Student: The target is a bacterial DUF982 domain-containing protein: MDPDRRRSAPQPRVSIVPETQGFAIYVDKELVLAVPDELDAHHWAKHVVECVNAGETRAAVIRQQLPRVCEAARRHNLHTGYYPSEP

The starting nanobody, numbered sequentially, is: QVQLQQSGGGLVQAGGSLRLSCAASGRTFGLALMGWFRQAPGKEREFVGGINWVGGSTTYADSVRGRFTISRDDAKATVYLQMNSLKPEDTAVYYCATTRFLYKGFKESNFNIWGQGTQVTVSS

Backbone model:
């Protein structure tokens, strides 16, 4: 098989799976959260990837960390493309 | 499937307080939003307040802001609505509702799982 596989690009651990009413975000095969809009799914998945890159792969733990990651990105004026506080 | 069991409510004099509870049971993993709505006789159901499970932020309708407070107990998958300084116009059937999808807001149509309702009556 091709030995040209990059060392820093392993098999994807974070996936976005379309569903009837939205998009579910998984780490490996465990659900983290679901969102109704595809753009929001990609933006939330970016934060999930940040958690995985930091070494955490347990979906329930990642879900608990997402509020802090999202707030930290906002505080540092990092673009997340999503602000979940509208009525 | 997820079910919501409401408790609390009843009759209270104006100026009084009540705490409503909404306990989720079943497959509660992954619930994203919990909202409180109310319907007075002859009126449409209206938003009261809600909480985002993925951040804990809360949002309130203007008519209850400063008087009502939402809190949660993650271990029990339960959300509470503390209602203070109650007024006769707060009289209504109160409903909690939830959804698995992290919508950006608390529009009634975003919620597909509803509690059974509980009556709150505030007398003059």
């Amino acid at each position: 098989m091709d030995p040209d596989r990059r060392r820093s690009a392993p098999q994807p651990r974070v996936s976005i799976v379309p569903e009837t009413q939205g998009f579910a975000i998984y780490v490996d095969k465990e659900l983290v959260l679901a969102v109704p809009d595809e753009l929001d799914a990609h933006h939330w998945a970016k934060h999930v990837v940040e958690c995985v890159n930091a070494g955490e792969t347990r979906a329930a733990v990642i879900r608990q960390q997402l509020p802090r990651v999202c707030e930290a990105a906002r505080r540092h004026n990092l673009h997340t493309g999503y602000y979940p506080s509208e009525p | 499937q997820v079910q919501l069991q409401q408790s609390g409510g009843g009759l209270v004099q104006a100026g009084g307080s009540l705490r409503l509870s909404c306990a989720a049971s079943g497959r509660t993993f992954g619930l994203a939003l919990m909202g409180w709505f109310r319907q007075a006789p002859g009126k449409e159901r209206e938003f009261v307040g809600g909480i985002n499970w993925v951040g804990g932020s809360t949002t309130y309708a203007d008519s209850v802001r400063g008087r009502f407070t939402i809190s949660r107990d993650d271990a029990k998958a339960t959300v509470y609505l503390q209602m203070n300084s109650l007024k006769p116009e707060d009289t209504a059937v109160y409903y909690c509702a939830t959804t698995r999808f992290l919508y950006k807001g608390f529009k009634e149509s975003n919620f597909n799982i509803w509690g059974q309702g509980t009556q709150v009556t505030v007398s003059s």

Tutor: All structures and binding changes here are computed predictions, not laboratory measurements.

Student: In the first step, is predicted binding gained or reduced with the binder mutations L31F and Y103D?

Tutor: Greatly reduced. Binder Leu31 in CDR1 makes a backbone hydrogen bond to target Arg63, and Tyr103 in CDR3 rests against target Pro36. The variant has no reliable pose. Aspartate may suit proline's nonpolar ring poorly, but either mutation could be responsible.

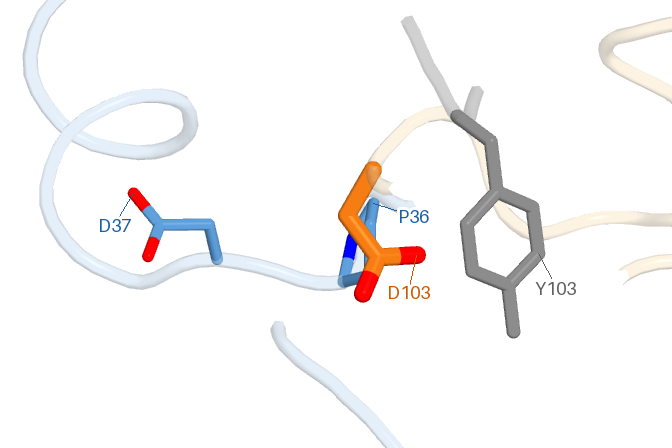
Y103D on the earlier pose near target Pro36 and Asp37, with the old side chain gray, the new orange and the target blue. These views use one predicted model apiece and draw its polar contacts as dashes; the description keeps to bonds found in a majority of the models.

Student: What is the net effect of F29N with G55L?

Tutor: A large predicted loss. Phe29 in CDR1 packs against target Leu31, while Gly55 in CDR2 grazes target Pro67. Removing a ring and adding bulk together leaves no trustworthy placement.

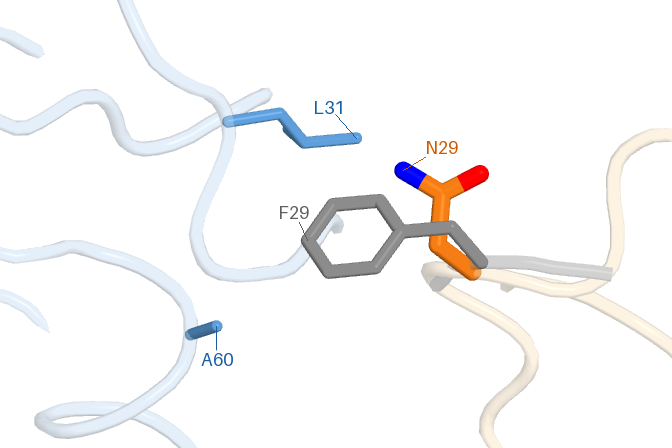
F29N on the earlier pose, near target Leu31 and Ala60.

Student: Could you tell me whether N52D with G55R improves affinity?

Tutor: No, predicted affinity drops sharply. These CDR2 residues only brush target Pro84 and Pro67. Prolines offer the new charges no partner, which may be why the pose becomes uncertain.

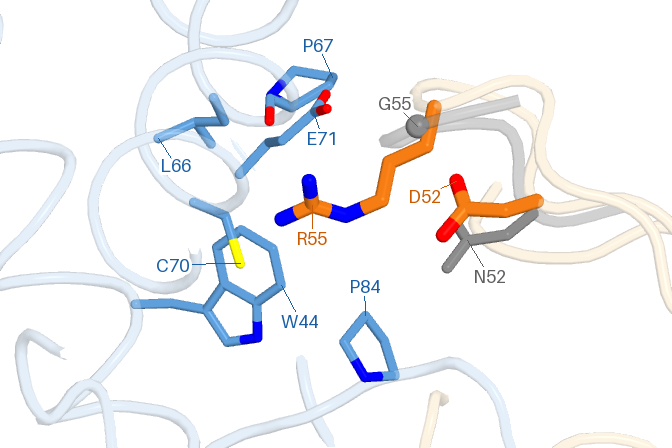
N52D and G55R on the earlier pose, near target Trp44, Pro67 and Pro84.

Student: Is binding gained or reduced with G105L?

Tutor: Gained, in the prediction, making this the running best. Gly105 in CDR3 has a backbone hydrogen bond with target Glu86, whereas leucine holds no steady contact. The contacts don't explain the gain.

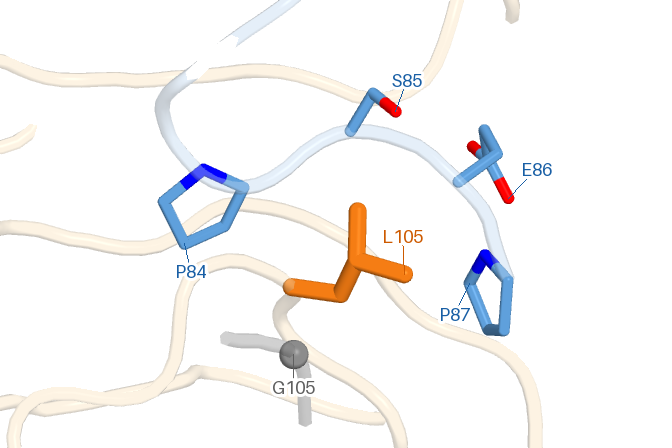
G105L beside target Pro84 through Pro87.

Student: What is the net effect of adding F101N and L102F?

Tutor: A heavy predicted loss, with no dependable pose. In CDR3, Phe101 covers target Gln21, Gly22, Ala34, Val35 and Pro36. Leu102 packs against target Leu33 and Trp44 and pairs backbones with Ala34. Small, polar asparagine probably cannot replace the ring, though it isn't tested alone.

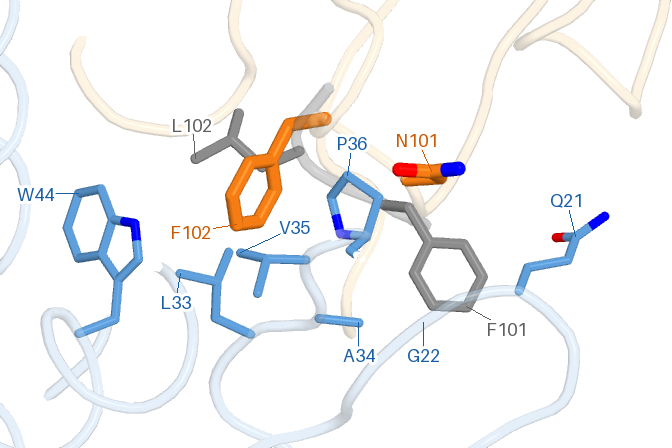
F101N and L102F on the earlier pose, near target Gly22, Ala34 and Trp44.

Student: Does L102T with F106I improve affinity?

Tutor: No, modelled affinity falls steeply, and the placement is doubtful. Threonine may be too short and polar for Leu102's hydrophobic contacts. Phe106, also replaced, only skims target Ser85 and Pro87.

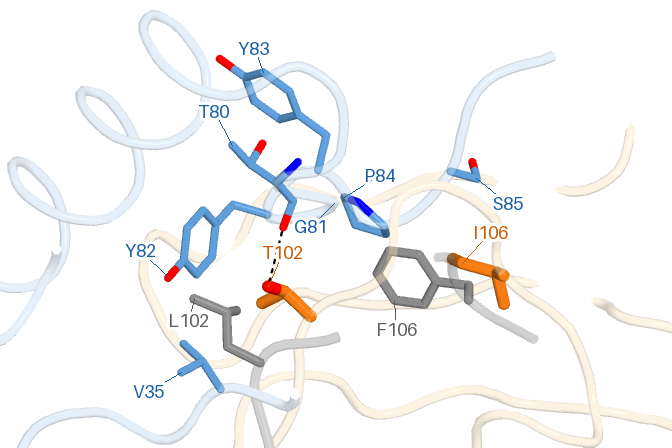
L102T and F106I near target Val35, Tyr82 and Ser85.

Student: Is binding gained or reduced with G55L alone?

Tutor: Much reduced, by prediction. Gly55 lies lightly against target Pro67 and Cys70, and with leucine no convincing pose emerges. In this version of the binder, the loop may lack room for it.

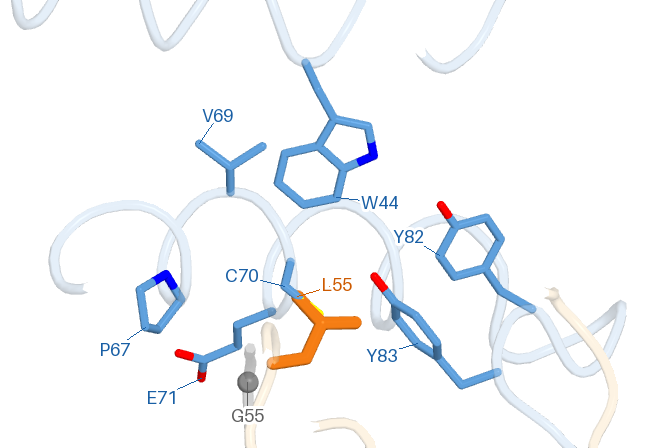
G55L on the earlier pose, near target Trp44, Pro67 and Cys70.

Student: What is the net effect of L31E?

Tutor: A large computed loss, without a credible pose. Glutamate might seem a natural partner for target Arg63, but the existing bond involves backbone. Binder Leu31's side chain may help shape its loop.

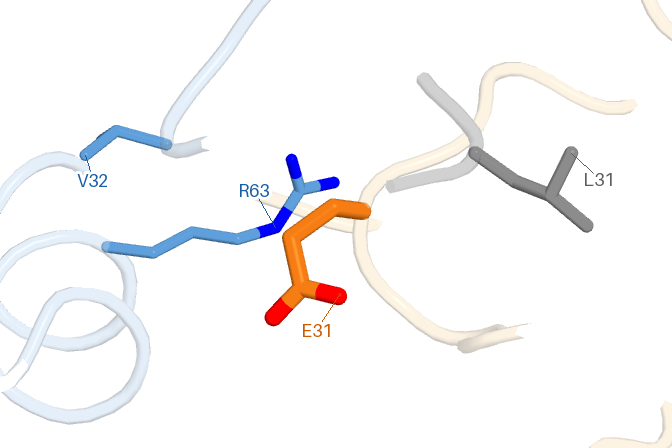
L31E on the earlier pose, near target Val32 and Arg63.

Student: Does F29N with L105Q improve affinity?

Tutor: Yes, predicted affinity improves, and both carry forward. Asn29 gives up the contact with target Leu31, while Gln105 lightly meets target Pro84 through Pro87. Binder Leu33 and Asn52 gain packing on target Pro84, and binder Thr59 on target Ser85, although binder Val54 leaves target Leu66 and Leu102 leaves target Leu33. Polar glutamine may suit that loop, but the credit is shared.

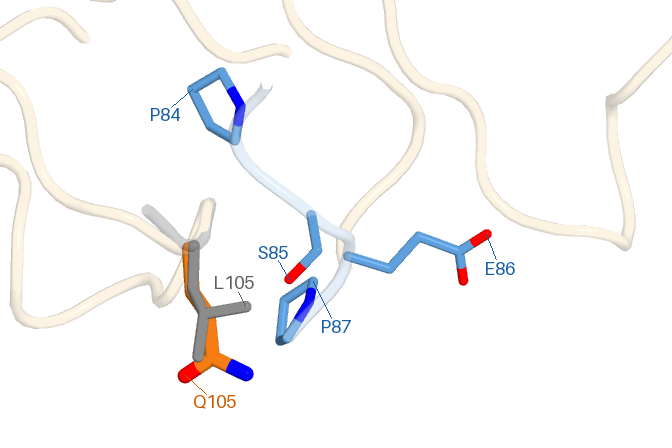
L105Q beside target Pro84, Ser85, Glu86 and Pro87.

Student: Is binding gained or reduced with L31R and L102G?

Tutor: Sharply reduced in the model, with no settled pose. Arginine brings a like charge toward target Arg63, and glycine removes the side chain lying against target Trp44. Either could hurt.

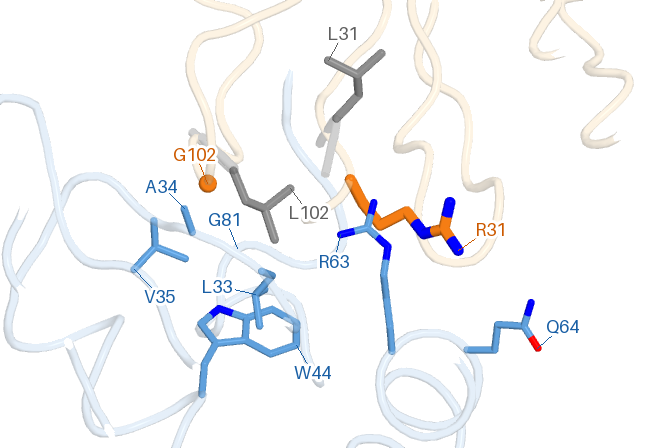
L31R and L102G on the earlier pose, near target Ala34, Trp44 and Arg63.

Student: What is the net effect of L33F with S57E?

Tutor: A large predicted loss. Binder Leu33 in CDR1 sits against target Pro84. Ser57 in CDR2 hydrogen-bonds to target Tyr82's backbone and packs against Tyr83. Larger side chains may crowd this stretch, but the pose is too uncertain to tell.

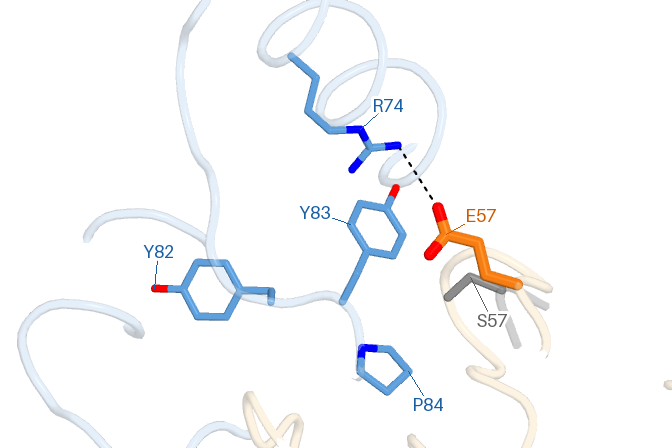
S57E near target Arg74, Tyr82 and Tyr83.

Student: Does W53E with F101Q improve affinity?

Tutor: No, expected affinity plunges, and no reliable pose remains. Trp53 in CDR2 hardly reaches target Arg63, whereas Phe101 covers target Gln21, Gly22, Ala34 and Val35. Losing that ring again looks the likelier cause.

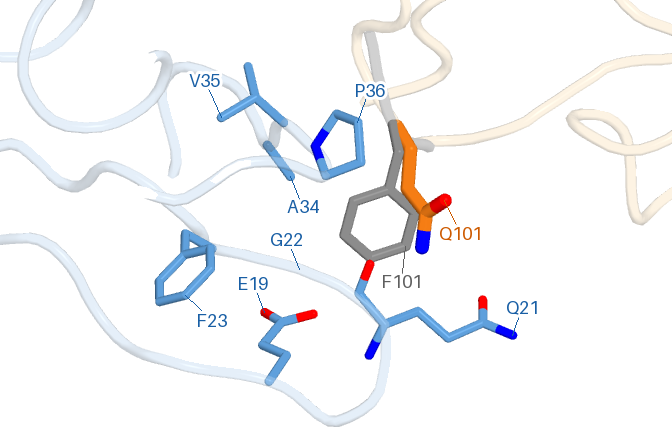
F101Q on the earlier pose, near target Gln21, Gly22 and Ala34.

Student: Is binding gained or reduced with R100N and K107R in CDR3?

Tutor: Predicted binding is greatly reduced. Arg100's salt bridge with target Glu19 disappears, and Asn100 just brushes target Ala34. Arg107 meets target Pro87 more loosely than lysine does, and other contacts with that tail fade. The missing charge pair plausibly matters most.

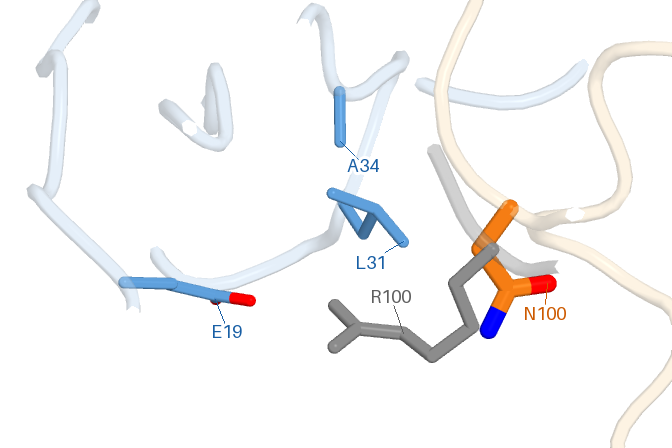
R100N near target Glu19, Leu31 and Ala34.

Student: What is the net effect of W53L with F101Y?

Tutor: A predicted gain, giving a new running best. Leu53, like tryptophan, only grazes target Arg63. Tyr101 keeps the ring's packing, reaches target Pro36 and adds a hydrogen bond to target Glu19, presumably through its hydroxyl. That may help, but both residues change, and the pose shifts, with binder Leu33 and Phe47 losing packing on the target's tail.

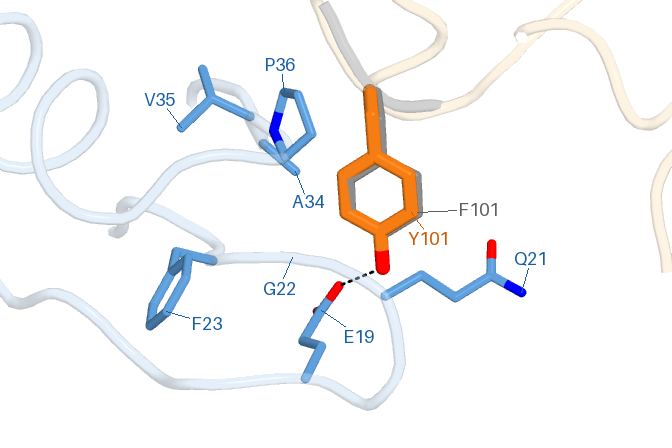
F101Y near target Glu19, Gln21, Ala34 and Pro36.

Student: Does V54I with L102F improve affinity?

Tutor: No, computed affinity drops. Ile54 in CDR2 keeps valine's contact with target Arg63, Phe102 keeps those with target Ala34 and Trp44, and both add target Leu33. The pose shifts, so extra bulk may disturb the fit despite the added contacts.

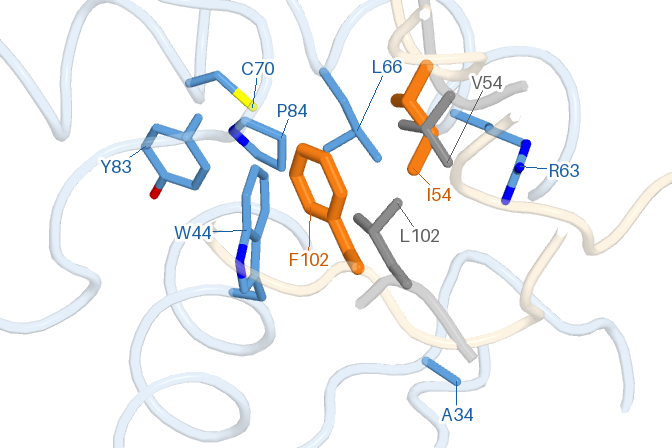
V54I and L102F near target Ala34, Trp44 and Arg63.

Student: Is binding gained or reduced with L33M and G55L?

Tutor: Gained, by prediction, and both are kept. Binder position 33 has no steady contact before or after. Where glycine skims target Pro67, Leu55 now packs against target Trp44 and Cys70. Binder Val54 moves from target Arg63 onto Leu33 and Trp44, and Arg100 gains a hydrogen bond to target Tyr26. Since G55L fares badly earlier, it probably depends on Met33 or the intervening mutations.

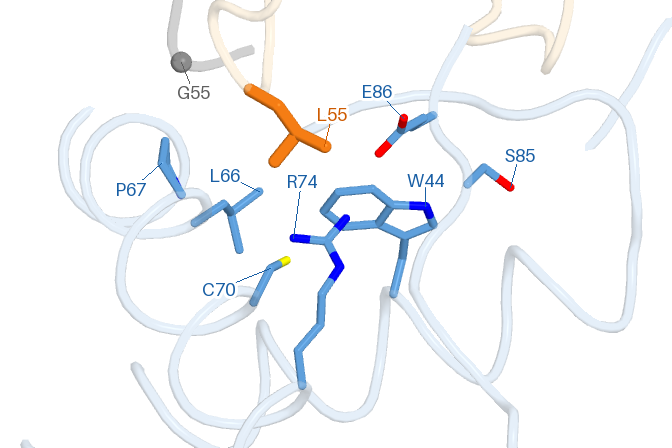
G55L near target Trp44, Leu66 and Cys70.

Student: What is the net effect of L55G with Y103F?

Tutor: A predicted loss. Phe103 rests on target Pro36 just as tyrosine does, but Gly55 only brushes target Arg63, Gln64 and Pro67. Positions 54 and 55 both lose target Trp44, and Arg100 loses target Tyr26. This suggests Leu55 matters here, though Y103F may contribute.

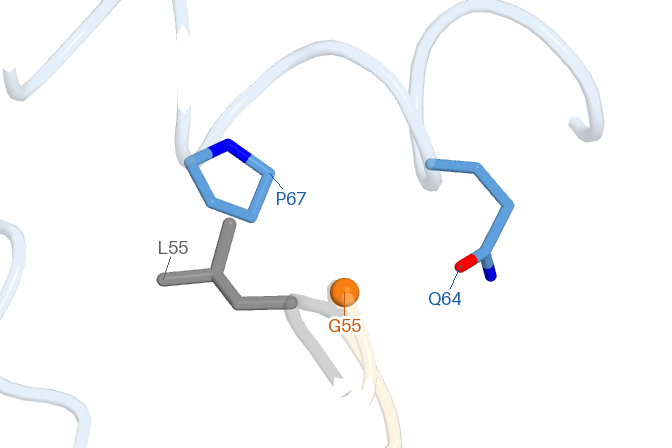
L55G near target Gln64 and Pro67, with the old binder laid onto the new pose.

Student: Which design is best overall?

Tutor: The one from step sixteen, carrying F29N, L33M, W53L, G55L, F101Y and G105Q. It has a confidently modelled interface and is predicted to bind far better than the start: QVQLQQSGGGLVQAGGSLRLSCAASGRTNGLAMMGWFRQAPGKEREFVGGINLVLGSTTYADSVRGRFTISRDDAKATVYLQMNSLKPEDTAVYYCATTRYLYKQFKESNFNIWGQGTQVTVSS

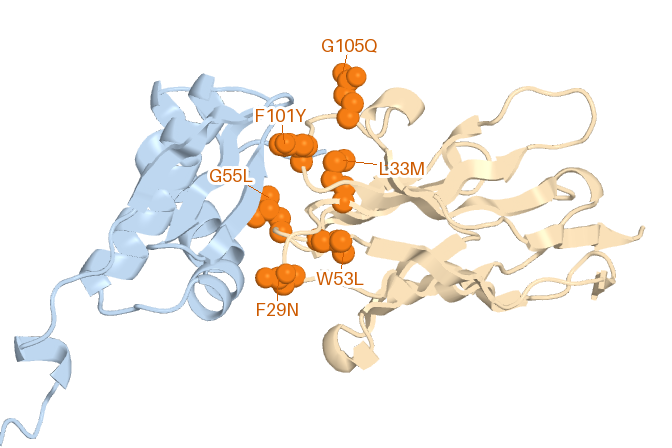
The final complex, with the target pale blue, the binder pale orange and side chains differing from the start as orange spheres.

Student: What does this target want from a binder?

Tutor: The predictions favor an interface built around CDR3. Arg100 supplies a positive charge for target Glu19 and a hydrogen bond to Tyr26. An aromatic ring at 101 covers target Gln21, Gly22, Ala34 and Val35, with tyrosine also bonding to Glu19. Leu102 pairs backbones with target Ala34 and packs against Trp44, Tyr103 lays a ring on target Pro36, and Lys104 forms a salt bridge with target Asp40.

They also favor medium-sized hydrophobic residues at 54 and 55 around target Trp44, though Leu55 helps only in the later background, and leucine at binder position 31, by target Arg63. They disfavor a charge at 31 and, on the evidence of paired mutations, losing the charge at 100, losing the ring at 101, or making 102 smaller or bulkier.